The target is the Sedlin N-terminal conserved region-containing protein from Hexamita inflata.

Its sequence: MSAQVAILSKYETFIFSAQYNNKGQPETIDPMSQLFFYSLLDEIYIKINKQKTEEVSDYLLLNFAQNNGQKIHCYLTFSQNIMFLSISEDISVSDDLIRQFFFNFHKIYSIELLNPFYRDGAPVASEALLSDVSGIIMPIVGK

Our starting nanobody, numbered sequentially along the chain: EVQLVESGGGLVQAGGSLRLSCVASGITVEENLLAWYRQPPGNERDWVATIFKDEISYADSVKGRFTVSRDNAKNTLYLQMNSLEPEDTATYYCWDITNLIWGQGTLVTVSS

Predicted starting complex, target first:
């Protein structure tokens, strides 16, 4: 009952990647999951281009893909980073809870960017980020 | 300014019951993603329960014994704890996950 989360930069580098068990504890990341997220990029960009609006700069793509019994949700930020949430198909969560997860994930990530020495697209090696994401994933993985 | 104030902790015998309150200001308990966590003495904080709109989730260790509820008129989140065990001894916190704000905690001690 693990979940995977990631932030992929507009330069196609992973800013953040984590895997959590059903107790919210970090686990060893399966590298094949990262490769699968990377493989989705072309389709994500195509879908976003077809849904483009001038007034909305971010996009939430619920249940965008499925892989190995997991549903993958995506959120494109205004700065063109892509946030991924991969959760088991067996976990019953509302669309509103997924929206709230991405809202909180983006907020937590944005706080990490307040560091004036942060280089755009660079990995964020932050125990605080890992811990805060654990807190926002618990409503999902703890089901 | 968001503030969360827990209360209702105390000393209770094993098998007993206790109700904790978390009074919120600056947010509405109806709208926000809220959680109960606990920190046993000498240990890390553990997730207890989460409430968001009509969705409530519980840790396996408390399912069937603890119940989360809220009173929107009082802007208060509750944790009803039944069939308490010494292992439930901890400082209990409410957490506004939406704003990343913790309360100060209320101590629950369960004696055998």
């Amino acid at each position: 009952m693990s979940a995977q989360v990631a932030i992929l930069s507009k330069y196609e580098t992973f800013i953040f990647s984590a895997q959590y068990n059903n107790k919210g504890q970090p686990e060893t990341i399966d590298p094949m999951s990262q490769l699968f997220f990377y493989s989705l990029l072309d389709e994500i960009y195509i879908k976003i281009n077809k849904q483009k609006t001038e007034e909305v700069s971010d996009y939430l793509l619920l249940n965008f893909a499925q892989n190995n019994g997991q549903k993958i949700h995506c959120y494109l930020t205004f700065s063109q980073n892509i946030m991924f949430l991969s959760i088991s198909e067996d976990i019953s969560v509302s669309d509103d809870l997924i929206r709230q997860f991405f809202f909180n994930f983006h907020k937590i990530y944005s706080i990490e960017l307040l560091n004036p020495f942060y280089r755009d697209g660079a990995p964020v090696a932050s125990e605080a980020l890992l811990s805060d994401v654990s807190g926002i994933i618990m409503p999902i993985v703890g089901k | 300014e968001v503030q969360l104030v827990e209360s209702g902790g105390g000393l209770v015998q094993a098998g007993g019951s206790l109700r904790l309150s978390c009074v919120a200001s600056g947010i509405t308990v109806e709208e926000n993603l809220l959680a109960w966590y606990r920190q046993p003495p000498g240990n890390e904080r553990d997730w207890v329960a989460t409430i968001f709109k009509d969705e409530i989730s519980y840790a396996d260790s408390v399912k069937g014994r603890f119940t989360v509820s809220r009173d929107n008129a009082k802007n208060t989140l509750y944790l009803q704890m039944n069939s308490l065990e010494p292992e439930d001894t901890a400082t209990y916190y409410c957490w506004d996950i939406t704003n990343l704000i913790w309360g100060q905690g209320t101590l629950v001690t369960v004696s055998s």

Every structure and outcome we discuss is a computed prediction about the interface, not a measurement.

## Design 1: K53N

We begin in the binder's CDR2, where K53 forms a salt bridge with the target's D96. The replacement K53N puts a shorter, neutral amide there.

For K53N, predicted binding to the target is far lower. The variant has no reliable placement, so we have no new contacts to inspect. The likely cost is the salt bridge, since asparagine has neither the charge nor the reach of lysine. The starting design remains the incumbent, our best so far.

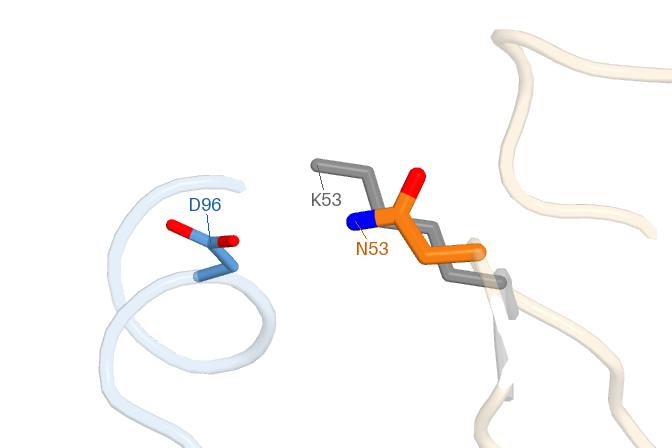
K53N is shown beside the target's D96, with the old side chain in gray, the new one in orange and the target's residue in blue. Throughout, dashed lines are the polar contacts of just the one model drawn; the discussion ignores those that don't recur across predictions.

## Design 2: F52Y

Next door, the binder's F52 rests against the target's D96, L97 and Q100. F52Y keeps the ring and adds a hydroxyl at its tip.

Set against the incumbent, the F52Y variant is predicted to bind far less well, and its position on the target is uncertain. Perhaps the hydroxyl lacks room, or would be buried without a hydrogen-bonding partner. We keep phenylalanine.

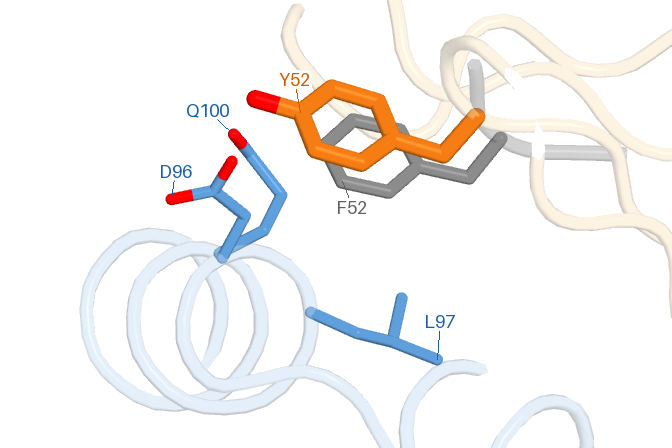
F52Y is shown with the target's D96, L97 and Q100.

## Design 3: S57W

Further along CDR2, S57 only grazes the target's P139 and K143. S57W exchanges this small side chain for the largest available.

The replacement sharply weakens predicted affinity, and no trustworthy bound arrangement emerges. A reasonable inference is that the gap is too narrow for an indole ring. Light contact need not mean there is space to fill, and the incumbent stands.

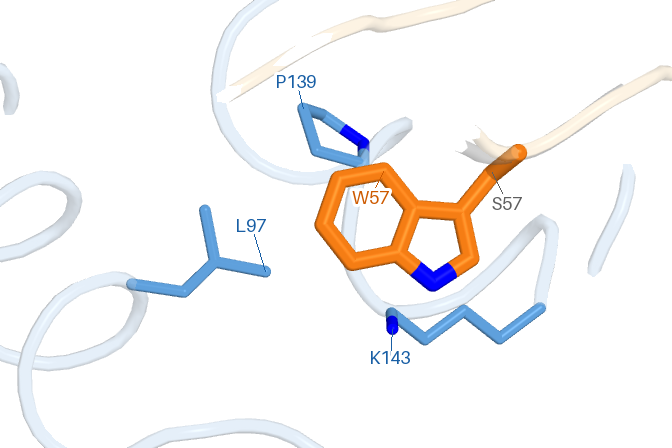
S57W is laid onto the earlier design's pose, near the target's L97, P139 and K143.

## Design 4: T50D

The binder's T50, also in CDR2, lies against the target's P139. T50D introduces a negative charge at that spot.

T50D strengthens predicted binding. The aspartate keeps the contact with P139, and the gains appear elsewhere. The binder's E55 now leans on the target's K143, the binder's S57 hydrogen-bonds to that same lysine, and T98 in CDR3 gains a backbone hydrogen bond to the target's N104. The added charge may help settle K143 against CDR2, although D50 makes no salt bridge in this model. We carry T50D forward in a new incumbent.

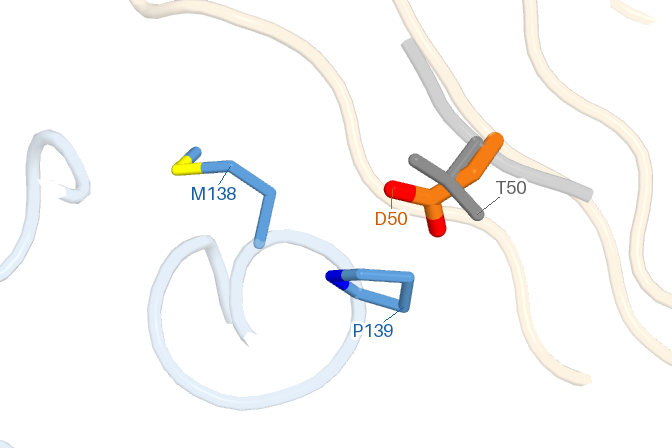
T50D is shown with the target's M138 and P139.

## Design 5: I97V

Now we move to CDR3, where the incumbent's I97 makes a backbone hydrogen bond to the target's N104. I97V shortens the side chain by one carbon.

With I97V, computed binding is much lower. Valine keeps the hydrogen bond and touches the target's I136, while the backbone bond of the binder's T98 moves from the target's N104 to K107. That suggests a shifted loop, but the contacts don't really explain so large a drop. Isoleucine stays.

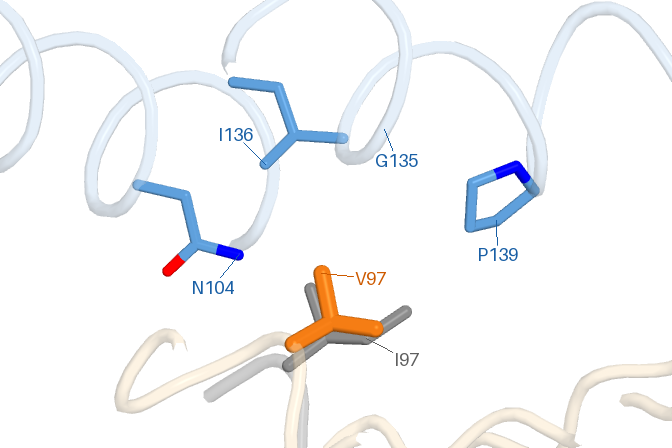
I97V is shown among the target's N104, G135, I136 and P139.

## Design 6: F52M

We return to the binder's F52, which in the incumbent contacts the target's D96 and L97. F52M trades the ring for a flexible hydrophobic chain.

When we compare this variant with the incumbent, its modelled binding is inferior. Methionine reaches D96 and L97, and the target's Q100 as well, so touching more residues is not enough. The flat, rigid ring probably fits this surface better and gives up less freedom on binding. We retain F52.

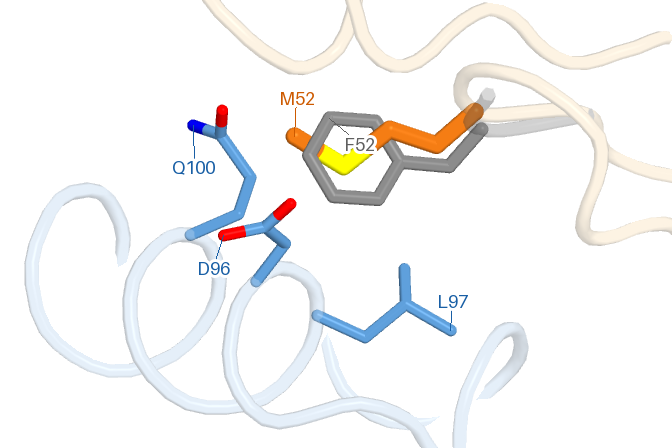
F52M is shown against the target's D96, L97 and Q100.

## Design 7: T98G

The binder's T98 sits against the target's Q100, hydrogen-bonds to it, and makes a backbone hydrogen bond to the target's N104. T98G removes the side chain altogether.

Expected affinity falls steeply, and the model cannot place the binder with any assurance. Glycine has no hydroxyl to offer Q100, and it may also loosen CDR3. The incumbent is unchanged.

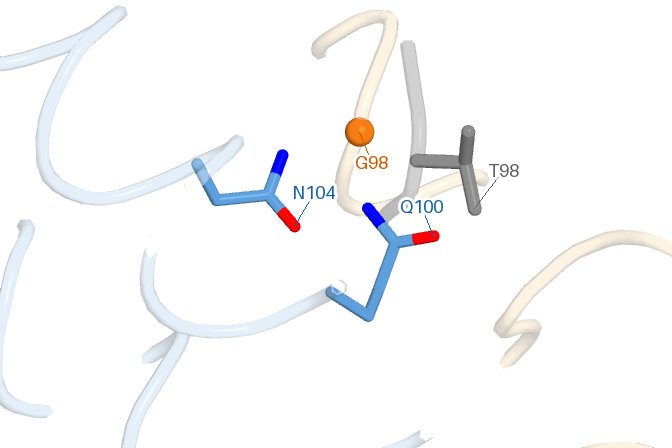
T98G is laid onto the earlier design's pose, beside the target's Q100 and N104.

## Design 8: I97T

Back to the binder's I97 and its backbone bond with the target's N104. I97T keeps a branched side chain but makes it smaller and polar.

I97T greatly weakens predicted binding, leaving no dependable complex to examine. The target's I136 and P139 lie nearby, and a hydroxyl is presumably a poor partner for such nonpolar surfaces. We set this replacement aside.

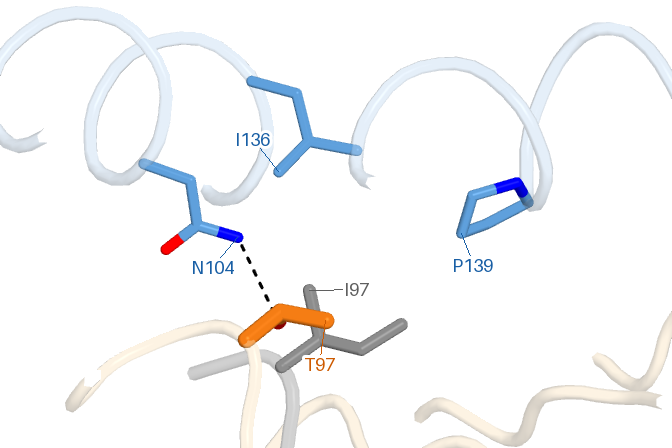
I97T is shown with the target's N104, I136 and P139.

## Design 9: T98H

T98H places a larger polar ring, also capable of hydrogen bonding, where the binder's threonine meets the target's Q100 and N104.

For T98H, binding is computed to be far lower, and how the variant would sit is unresolved. Histidine may be too bulky, or may hold its polar atoms out of line with Q100. Taken with glycine, this suggests that threonine's particular size and shape matter, and we keep it.

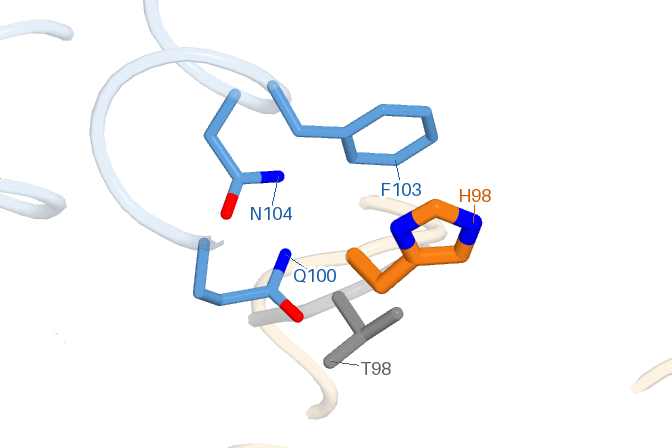
T98H is laid onto the earlier design's pose, with the target's Q100, F103 and N104.

## Design 10: N99D

One step along CDR3, N99 makes only glancing contact with the target's K107. N99D preserves the shape and adds a negative charge.

Set beside the incumbent, the N99D variant proves superior in predicted binding. Aspartate still only brushes K107, so direct contacts don't account for the gain. Attraction between opposite charges is a plausible reason, because it acts over a distance without requiring a salt bridge. The incumbent now carries T50D and N99D.

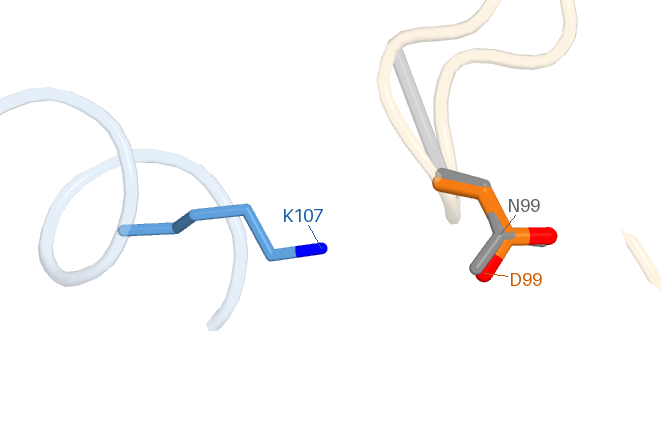
N99D is shown near the target's K107.

## Design 11: I56Q

In CDR2, I56 is at the very edge of contact with the target's K143. I56Q replaces a branched hydrophobic side chain with a flexible polar one.

This replacement weakens modelled affinity. Glutamine likewise hardly reaches K143, but other contacts change. The binder's E55 gains a salt bridge to K143 and loses its hydrogen bond to the backbone of the target's S94. The binder's S57 loses its bond to K143, and its T98 gains a backbone bond to the target's K107. Isoleucine may therefore help indirectly, by holding CDR2 in shape, and it stays.

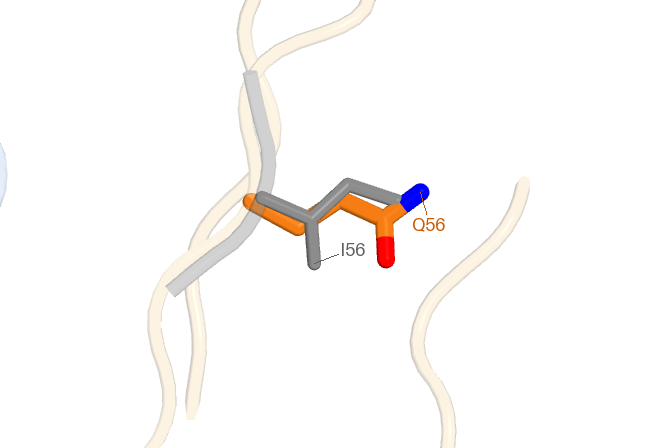
I56Q is shown with no target residue close enough to be drawn.

## Design 12: I97N

In the current incumbent, the binder's I97 nestles against the target's I136 and P139 while keeping its backbone bond to N104. I97N puts an amide in that position.

I97N weakens predicted binding by a wide margin, and no convincing bound structure results. Valine, threonine and asparagine all offer less hydrophobic surface than isoleucine, which may be their shared problem. We hold on to I97.

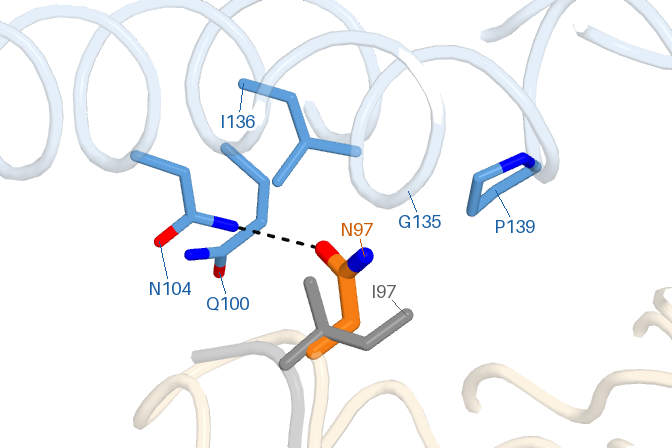
I97N is shown among the target's Q100, N104, G135, I136 and P139.

## Design 13: D50Y

The binder's D50 lies against the target's P139. D50Y swaps this small acid for a large, neutral aromatic residue.

With D50Y, expected binding is far lower. Tyrosine still contacts P139, and the binder's F52 picks up the target's Q100, but the hydrogen bond from the binder's S57 to the target's K143 disappears. Aspartate has now outperformed both threonine and tyrosine, which points to the value of its charge, though tyrosine's bulk could also hurt. D50 remains.

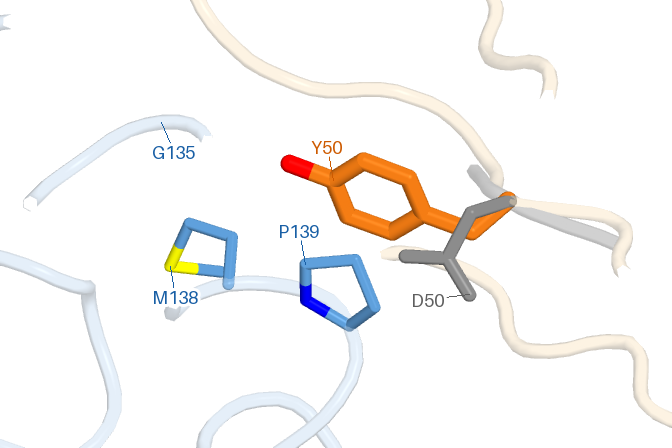
D50Y is shown with the target's G135, M138 and P139.

## Design 14: S57G

The incumbent's S57 hydrogen-bonds to the target's K143. S57G takes the serine side chain away.

Against the incumbent, the S57G variant is predicted to bind more strongly. Glycine scarcely touches K143, but that lysine now forms a salt bridge with the binder's D50. Removing the serine seems to open a path between the charges, exchanging a neutral hydrogen bond for an ion pair. S57G joins T50D and N99D in the incumbent.

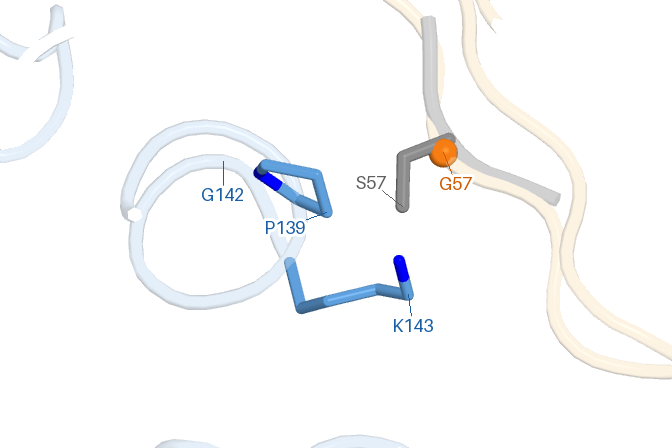
S57G is shown with the target's P139, G142 and K143.

## Design 15: G57T

We stay at the binder's G57, which just skims the target's K143. G57T installs a branched side chain bearing a hydroxyl.

Computed affinity drops heavily. Threonine presses against the target's G142 and K143 and hydrogen-bonds to the lysine, but the salt bridge from the binder's D50 is lost. The binder's E55 pairs with K143 instead, giving up its packing against the target's S94 and its bond to that residue's backbone. As tryptophan also suggested, bulk at position 57 probably gets in the way. We keep glycine.

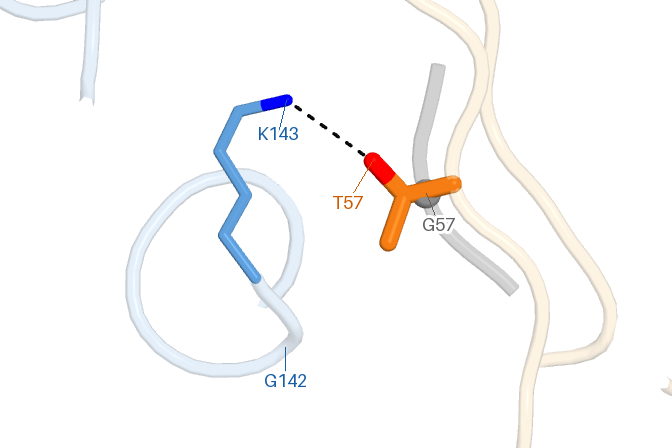
G57T is shown beside the target's G142 and K143.

## Design 16: T98G

We meet T98G again, now on a binder that also carries N99D and S57G. The threonine still contacts and hydrogen-bonds to the target's Q100, with a backbone bond to the target's N104.

T98G severely weakens predicted binding, and this time we have a complex to read. Glycine loses those contacts and makes a backbone hydrogen bond to the target's K107, which also gains a salt bridge with the binder's D99. Meanwhile, the binder's I97 loses its backbone bond to N104, and its L100 comes away from K107. Threonine appears to anchor CDR3 in an arrangement worth more than the new bonds. The incumbent stands.

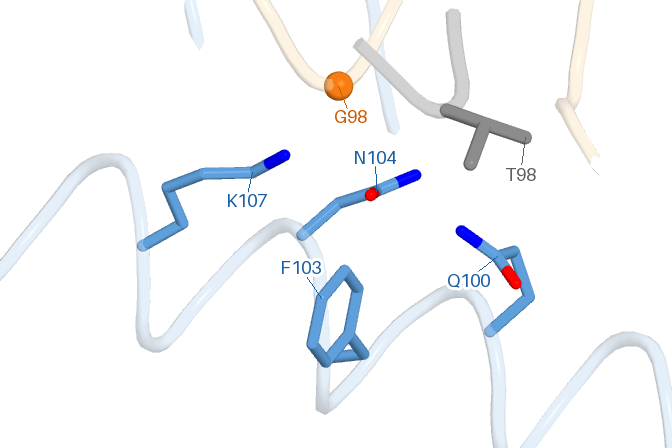
T98G is shown with the target's Q100, F103, N104 and K107.

## What this target wants

The best design overall carries T50D, S57G and N99D, and it is predicted to bind far better than the starting nanobody.

Its sequence: EVQLVESGGGLVQAGGSLRLSCVASGITVEENLLAWYRQPPGNERDWVADIFKDEIGYADSVKGRFTVSRDNAKNTLYLQMNSLEPEDTATYYCWDITDLIWGQGTLVTVSS

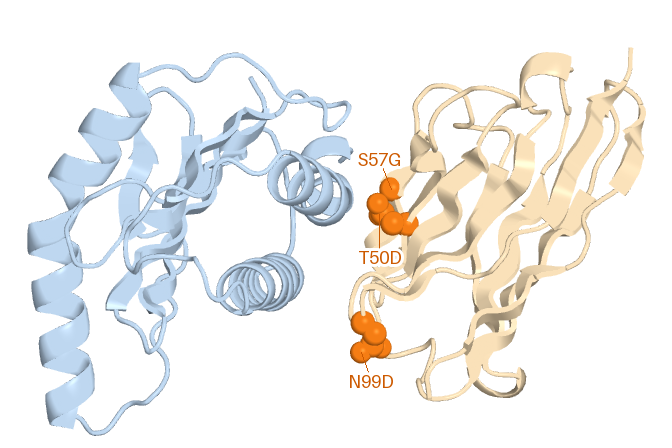
The whole final complex is shown with the target in pale blue, the binder in pale orange and the side chains that differ from the start as orange spheres.

So what do the predictions favor? First, they favor complementary charge: lysine at binder position 53 for the target's D96, aspartate at 50 for the target's K143, and aspartate at 99 near the target's K107. Glycine at binder position 57 seems to leave room for D50 and K143 to meet.

Second, they favor closely fitted side chains. In the binder, that means phenylalanine at 52 against the target's D96, L97 and Q100, isoleucine at 97 against its I136 and P139, and threonine at 98 on its Q100. Positions 97 and 98 also make backbone bonds to the target's N104. The binder's I56 is preferred to glutamine despite hardly meeting the target.

Other binder residues contribute contacts but are never replaced here, so their preferences are untested. L33 meets the target's L97, Q100 and P139, W47 covers its M138 and G142, and W95 lies on its G135. E55 hydrogen-bonds to the target's S94, and L100 rests against its K107 and I108.

Finally, the predictions argue against removing the binder's charges at 50 or 53, adding bulk at 57, making 97 smaller or polar, and stripping or enlarging 98. Even conservative replacements such as F52Y and I97V are strongly disfavored, and a new contact is worth little if it displaces the ones that appear to hold a loop in place.